Interviewer: The target is a DUF1330 domain-containing protein from Micrococcales.

Target sequence: MTDEITLCCLLWARPGRERDLTAYEDRVLELLADHGATVVERVIRDQPVDTTDQGSAASRTTGRAVDPAARTDDHPVEVQVYRFPDQGALERYLADPHRVALAAERDRVIRRTELFPVRPRPRADVLSRPNRRPFPAFTG

Starting minibinder sequence: EPRYYVYEDGVLFVFTAYEDEDGNLRAELLYYYVYENGEAVRRKPDDAARRRFARAFRRIRRRVRRYARRRRQ

Predicted complex (target, then binder):
């Protein structure tokens, strides 16, 4: 009998707190083991460091071509996939006193989190993808 | 039965969702957590929480629809 659940978590940082969000998550994710849970996957948005006040020659020359601080999209900073043994384990993690003790830091660095169930897809399905060949032609 | 979670501004909303027979996504707030005095306090939905949840839900709506399983009853 498996009550195991897999969840996807999307995390958005408050402006300028992207690295702080990742550091916060480093701390809270250590608590997953206390609840029988594991991190299946954790990825961090690939973002170049471009907040230095160094004007590029193009920016200096052309004036206000582009606002360098403008982000044209609202992408998460991190995407995390977890496995919990059951719904109760997840709820205990969310209310874990050690995690709750970090709530002020969470609110300082995280603008938004979305957590939703997902269904794992076994790798065998990917490796067993059918040949892209067309059906054999009838030879007649 | 699937539960979805949205955290914003110190509040974690816990809800369910499904598509009705017309294809409209319906969401029901089950409860929410407020983090006060070193505790995660679970609260029953009230009108103010439902209004705040509705705003937070709009941003997740497309993702929830993709993961929600319709209930054919």
């Amino acid at each position: 009998m498996t009550d195991e659940i897999t969840l996807c978590c999307l995390l958005w940082a408050r402006p300028g707190r992207e690295r702080d969000l990742t550091a916060y998550e480093d701390r809270v994710l250590e608590l997953l083991a206390d609840h029988g849970a594991t991190v299946v996957e954790r990825v961090i948005r690939d973002q170049p460091v471009d907040t230095t006040d160094q004007g590029s020659a193009a920016s200096r020359t052309t004036g206000r071509a582009v606002d360098p601080a403008a982000r044209t999209d609202d992408h998460p900073v991190e995407v995390q996939v977890y496995r919990f043994p059951d719904q109760g384990a997840l709820e205990r993690y969310l209310a874990d006193p050690h995690r709750v003790a970090l709530a002020a830091e969470r609110d300082r660095v995280i603008r938004r989190t979305e957590l939703f169930p997902v269904r794992p897809r076994p790798r065998a399905d990917v490796l067993s993808r059918p040949n892209r060949r067309p059906f054999p032609a009838f030879t007649g | 039965e699937p539960r979805y979670y949205v955290y914003e501004d110190g509040v974690l909303f816990v809800f369910t969702a499904y598509e009705d027979e017309d294809g409209n996504l319906r969401a029901e707030l089950l409860y929410y957590y407020v983090y006060e005095n070193g505790e995660a306090v679970r609260r029953k939905p009230d009108d103010a929480a439902r209004r705040r949840f509705a705003r937070a839900f709009r941003r997740i709506r497309r993702r929830v629809r993709r993961y929600a399983r319709r209930r054919r009853q």

Designer: The structures and binding effects, however plausible, are all computed rather than measured.

Interviewer: What does I60A do in the binder's helix?

Designer: It is predicted to bind better and becomes the incumbent. Isoleucine and alanine both rest against target E114, so a smaller nonpolar group may simply fit more comfortably beside that carboxylate. Binder G10 loses a backbone hydrogen bond to target D107, however, and the contacts don't clearly explain the gain.

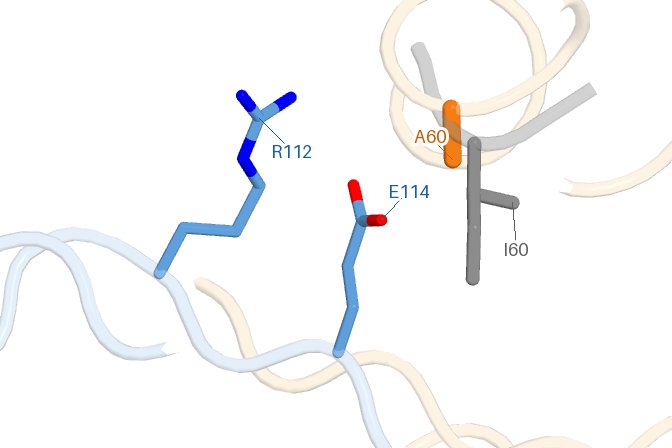
I60A beside target R112 and E114, with the old side chain gray, the new one orange and target residues blue. These views use one predicted model apiece and draw its polar contacts as dashes; only those that persist from model to model count as bonds in the text.

Interviewer: And Y5N, in the binder's first strand?

Designer: That variant is predicted to bind worse. Tyrosine hydrogen-bonds to target Q87 and lies against L90, L94 and L115. Asparagine keeps only the contact and backbone pairing with L115, and a short polar group probably suits this leucine patch poorly.

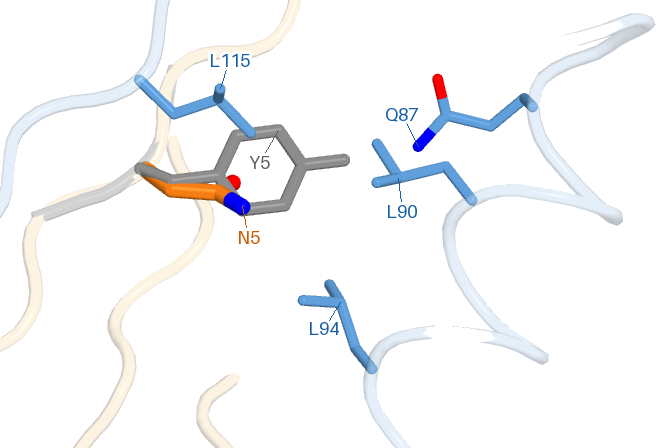
Y5N with target Q87, L90, L94 and L115.

Interviewer: What about P2R, in the binder's opening loop?

Designer: It is predicted to bind worse. Proline only grazes target P117, whereas arginine settles against it, and binder G10 regains its hydrogen bond. But binder R70 now sits near target R119, and repulsion between them may outweigh those gains.

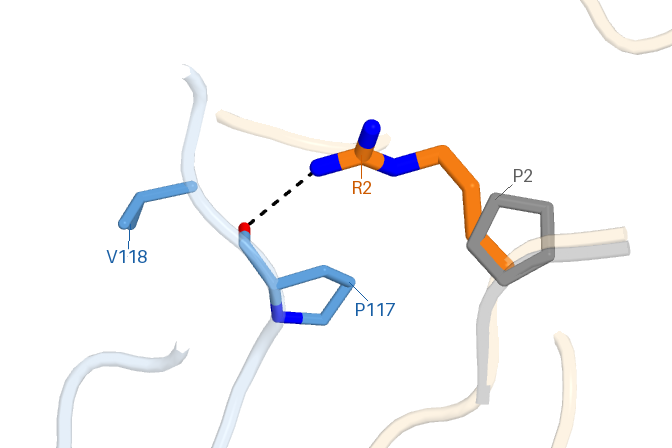
P2R near target P117 and V118.

Interviewer: Back on the first strand, how does Y7G fare?

Designer: It is predicted to bind far worse, with no reliable placement on the target. The incumbent's tyrosine lies against target R106, I110, R112 and T113, hydrogen-bonds to D107 and pairs its backbone with T113. Glycine offers no side chain for that site, and its flexibility may also loosen the strand.

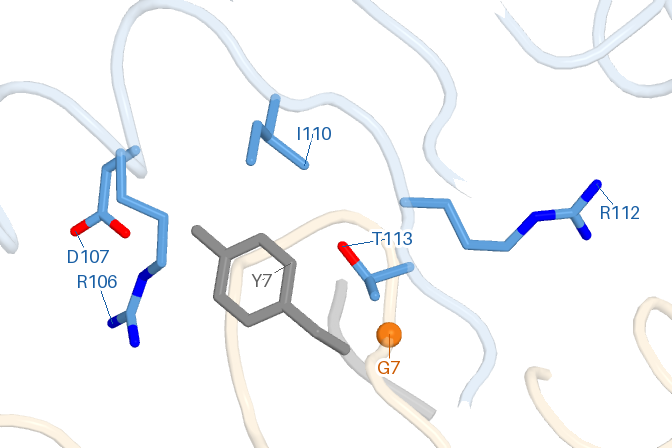
Y7G laid onto the incumbent's pose, with target R106, D107, I110, R112 and T113.

Interviewer: What happens with Y5S?

Designer: This variant is predicted to bind far worse, and its bound position is uncertain. Serine is polar and even smaller than asparagine, so it presumably leaves the target's leucines uncovered.

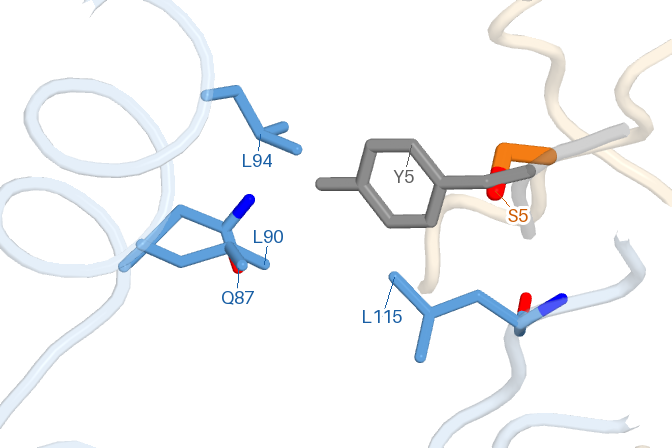
Y5S laid onto the incumbent's pose, with target Q87, L90, L94 and L115.

Interviewer: And Y7W?

Designer: With tryptophan, the design is predicted to bind worse. The larger ring touches target R106, D107, I110, R111 and R112, and the backbone pairing survives, but the hydrogen bond to D107 goes. Binder E8 also loses its close fit against target R112, as does binder Y35 against target A103. Extra bulk seems a poor replacement for tyrosine's shape and hydroxyl.

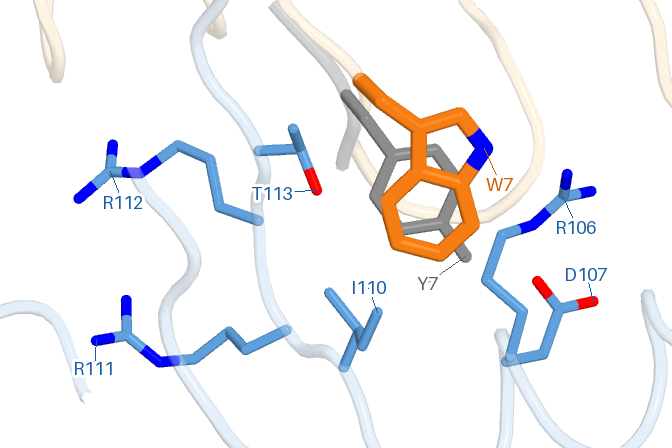
Y7W among target R106, D107, I110, R111, R112 and T113.

Interviewer: How about Y7F together with D9E, in the following loop?

Designer: The pair is predicted to bind worse. Phenylalanine keeps most of the ring contacts but has no hydroxyl for target D107. Binder D9's salt bridge to target R14 disappears, with glutamate merely brushing R111, and binder E8 again lies less snugly against target R112. Either substitution could be responsible.

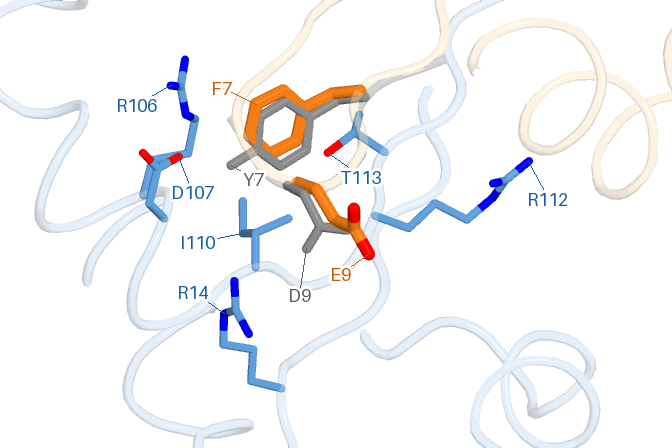
Y7F and D9E with target R14, R106, D107, I110, R112 and T113.

Interviewer: What comes of R3S in the opening loop with R63K in the helix?

Designer: Together they give a variant predicted to bind far worse, with no dependable bound structure. In the incumbent, R3 forms a salt bridge with target E91, while R63 forms one with target E114 and leans on W12. Serine removes a charge, and lysine keeps one but lacks arginine's flat, branched tip. Their effects can't be separated here.

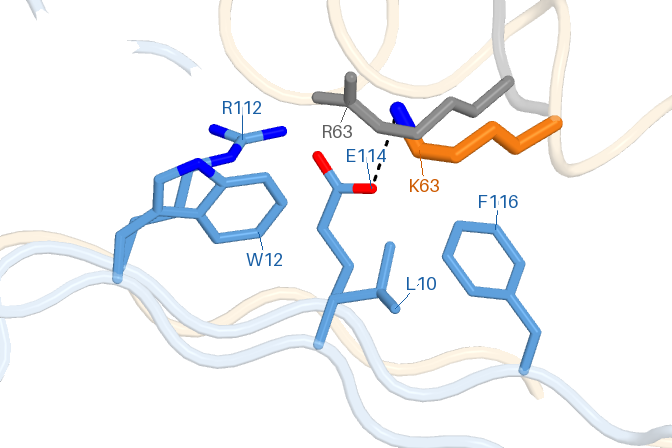
R63K with target L10, W12, R112, E114 and F116.

Interviewer: And R3E on its own?

Designer: It is predicted to bind worse. Glutamate finds a hydrogen bond to target Q87, but the salt bridge with target E91 gives way to neighboring negative charges, the likely cost. Binder E8's packing against target R112 is lost too.

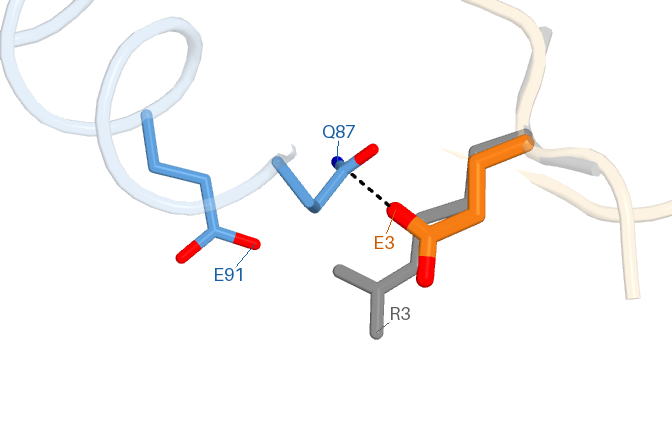
R3E beside target Q87 and E91.

Interviewer: What about R3H combined with the loop substitution G10W?

Designer: That combination is predicted to bind far worse and cannot be placed with confidence. Histidine, mostly neutral, is unlikely to sustain the salt bridge to target E91. Tryptophan may crowd target R106 and D107, which glycine only skims. Neither can be blamed alone.

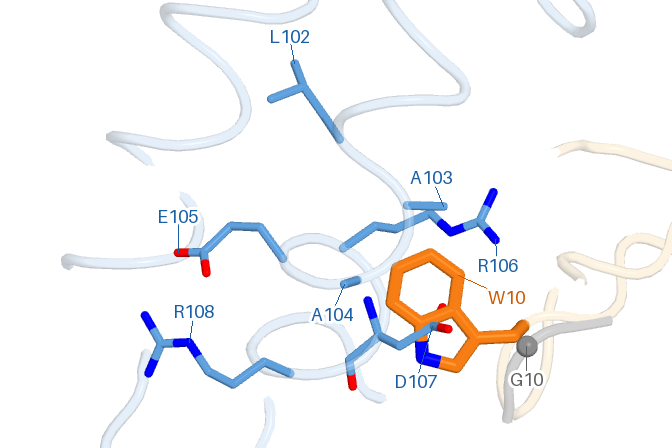
G10W laid onto the incumbent's pose, with target residues L102 through R108.

Interviewer: How does Y5I compare?

Designer: It is predicted to bind about as well as the incumbent, which stays. Like asparagine, isoleucine keeps only the contact and backbone pairing with target L115, so its hydrophobicity and preference for strands may make the difference. Neighbors may also compensate: binder Y33 now meets target L94 and binder Y35 hydrogen-bonds to target R99, although binder E8 loses its packing against target R112.

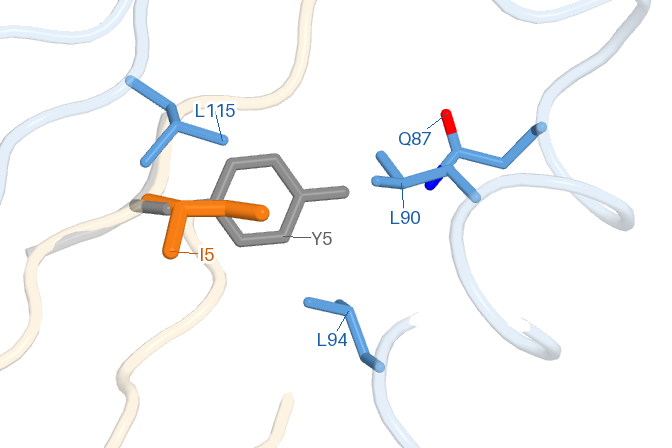
Y5I with target Q87, L90, L94 and L115.

Interviewer: And Y7N?

Designer: The variant is predicted to bind far worse, with no trustworthy docked arrangement. Asparagine can form hydrogen bonds, but it probably can neither reach as far as tyrosine nor cover target R106 and I110 as a ring does.

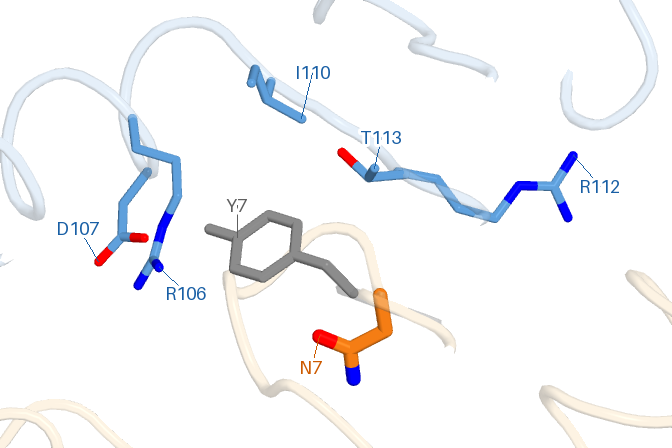
Y7N laid onto the incumbent's pose, with target R106, D107, I110, R112 and T113.

Interviewer: In the helix, what does R63Y do?

Designer: It is predicted to bind worse. Tyrosine contacts target L10, W12 and E114 and removes a positive charge from beside target R112, but it gives up the salt bridge to E114. That charge pair appears to be worth more than the added packing.

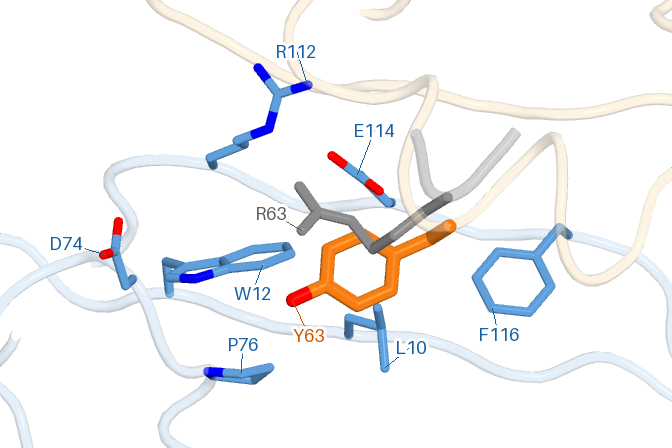
R63Y with target residues including L10, W12, R112, E114 and F116.

Interviewer: What about G10H?

Designer: Predicted binding is essentially unchanged, so the incumbent keeps glycine. Glycine lightly touches target R106 and D107, and histidine only brushes D107, while binder Y35 gains a hydrogen bond to the backbone of target L94. The loop seems to tolerate this side chain without making use of it.

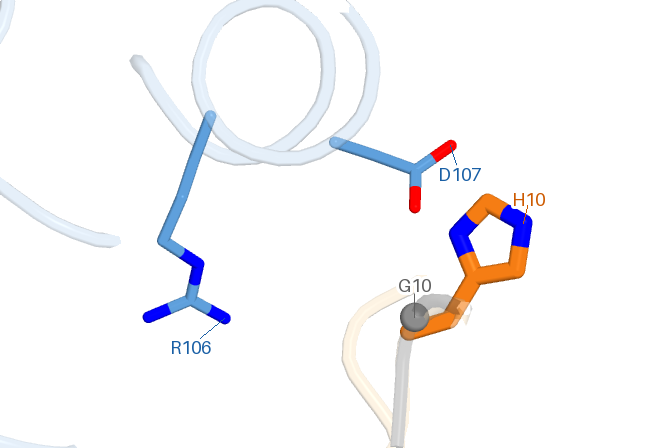
G10H near target R106 and D107.

Interviewer: How do Y4F in the first strand and Y67F in the helix fare together?

Designer: They are predicted to make the design bind better, and both join I60A in the incumbent. Binder F4 keeps tyrosine's contacts with target F116 and P117, while F67 keeps target F116 and adds V118. Binder P2 now rests on target P117 and binder R63 on target F116, though binder E8 and R59 lose packing against target R112. Rings without hydroxyls plausibly suit this nonpolar patch, but neither substitution can take sole credit.

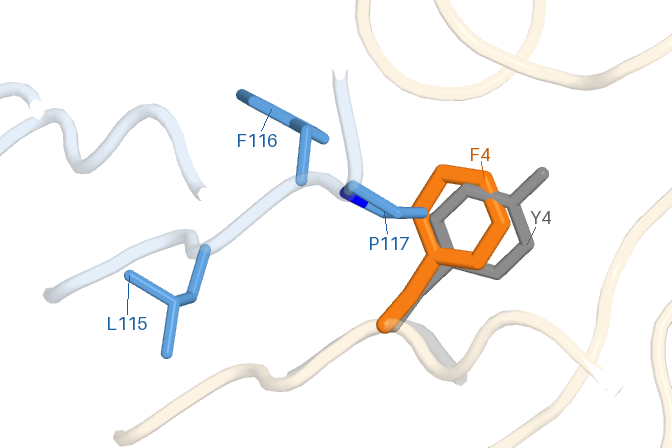
Y4F with target L115, F116 and P117.

Interviewer: And R71L, farther along the helix?

Designer: This variant is predicted to bind better and becomes the incumbent. Arginine has no consistent contact with the target, whereas leucine nestles against target P117 and V118, probably extending the same hydrophobic patch. Binder F67 also reaches target C8, binder Y33 hydrogen-bonds to target E91, and binder R59 returns to lie against target R112.

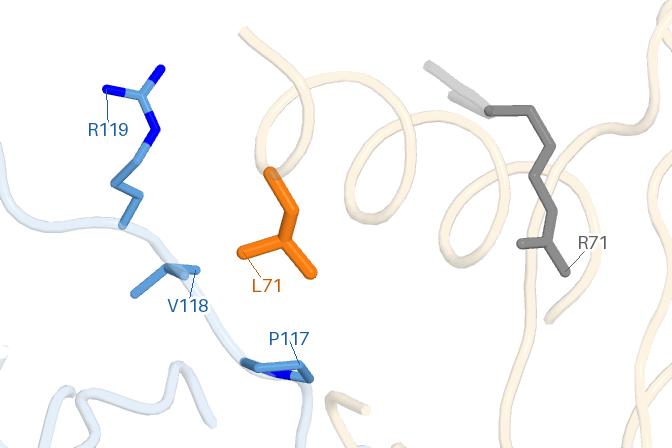
R71L with target P117, V118 and R119, the old binder laid onto the new pose.

Interviewer: Which design is best overall?

Designer: The one carrying Y4F, I60A, Y67F and R71L. It is predicted to bind far better than the starting design, and its interface is modelled with confidence.

Final sequence: EPRFYVYEDGVLFVFTAYEDEDGNLRAELLYYYVYENGEAVRRKPDDAARRRFARAFRRARRRVRRFARRLRQ

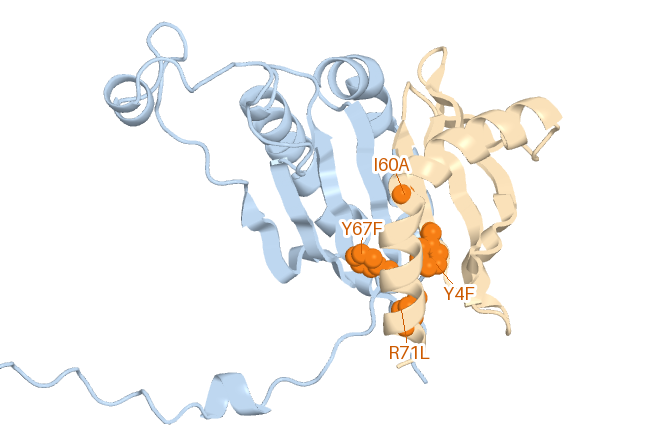
The whole final complex, with the target pale blue, the binder pale orange and side chains that differ from the start as orange spheres.

Interviewer: So what does this target want from a binder?

Designer: The predictions favor a strand whose backbone pairs with target L115 and T113 through binder positions 5 and 7. Position 7 does best with tyrosine, which offers both a ring and a hydroxyl for target D107. Position 5 accepts tyrosine or isoleucine, suggesting a need for hydrophobic bulk.

Around that strand, they favor arginines at binder positions 3 and 63, opposite target E91 and E114, and alanine over isoleucine at 60. Nonpolar side chains suit the target's F116, P117 and V118: phenylalanines at binder 4 and 67, taken as a pair, and leucine at 71. Binder D9's salt bridge to target R14 may be worth keeping, though its contribution is not isolated.

The changes to avoid are small or short polar residues at 5 and 7, tryptophan at 7, arginine at 2, a negative charge at 3, and trading the salt bridge at 63 for an aromatic ring.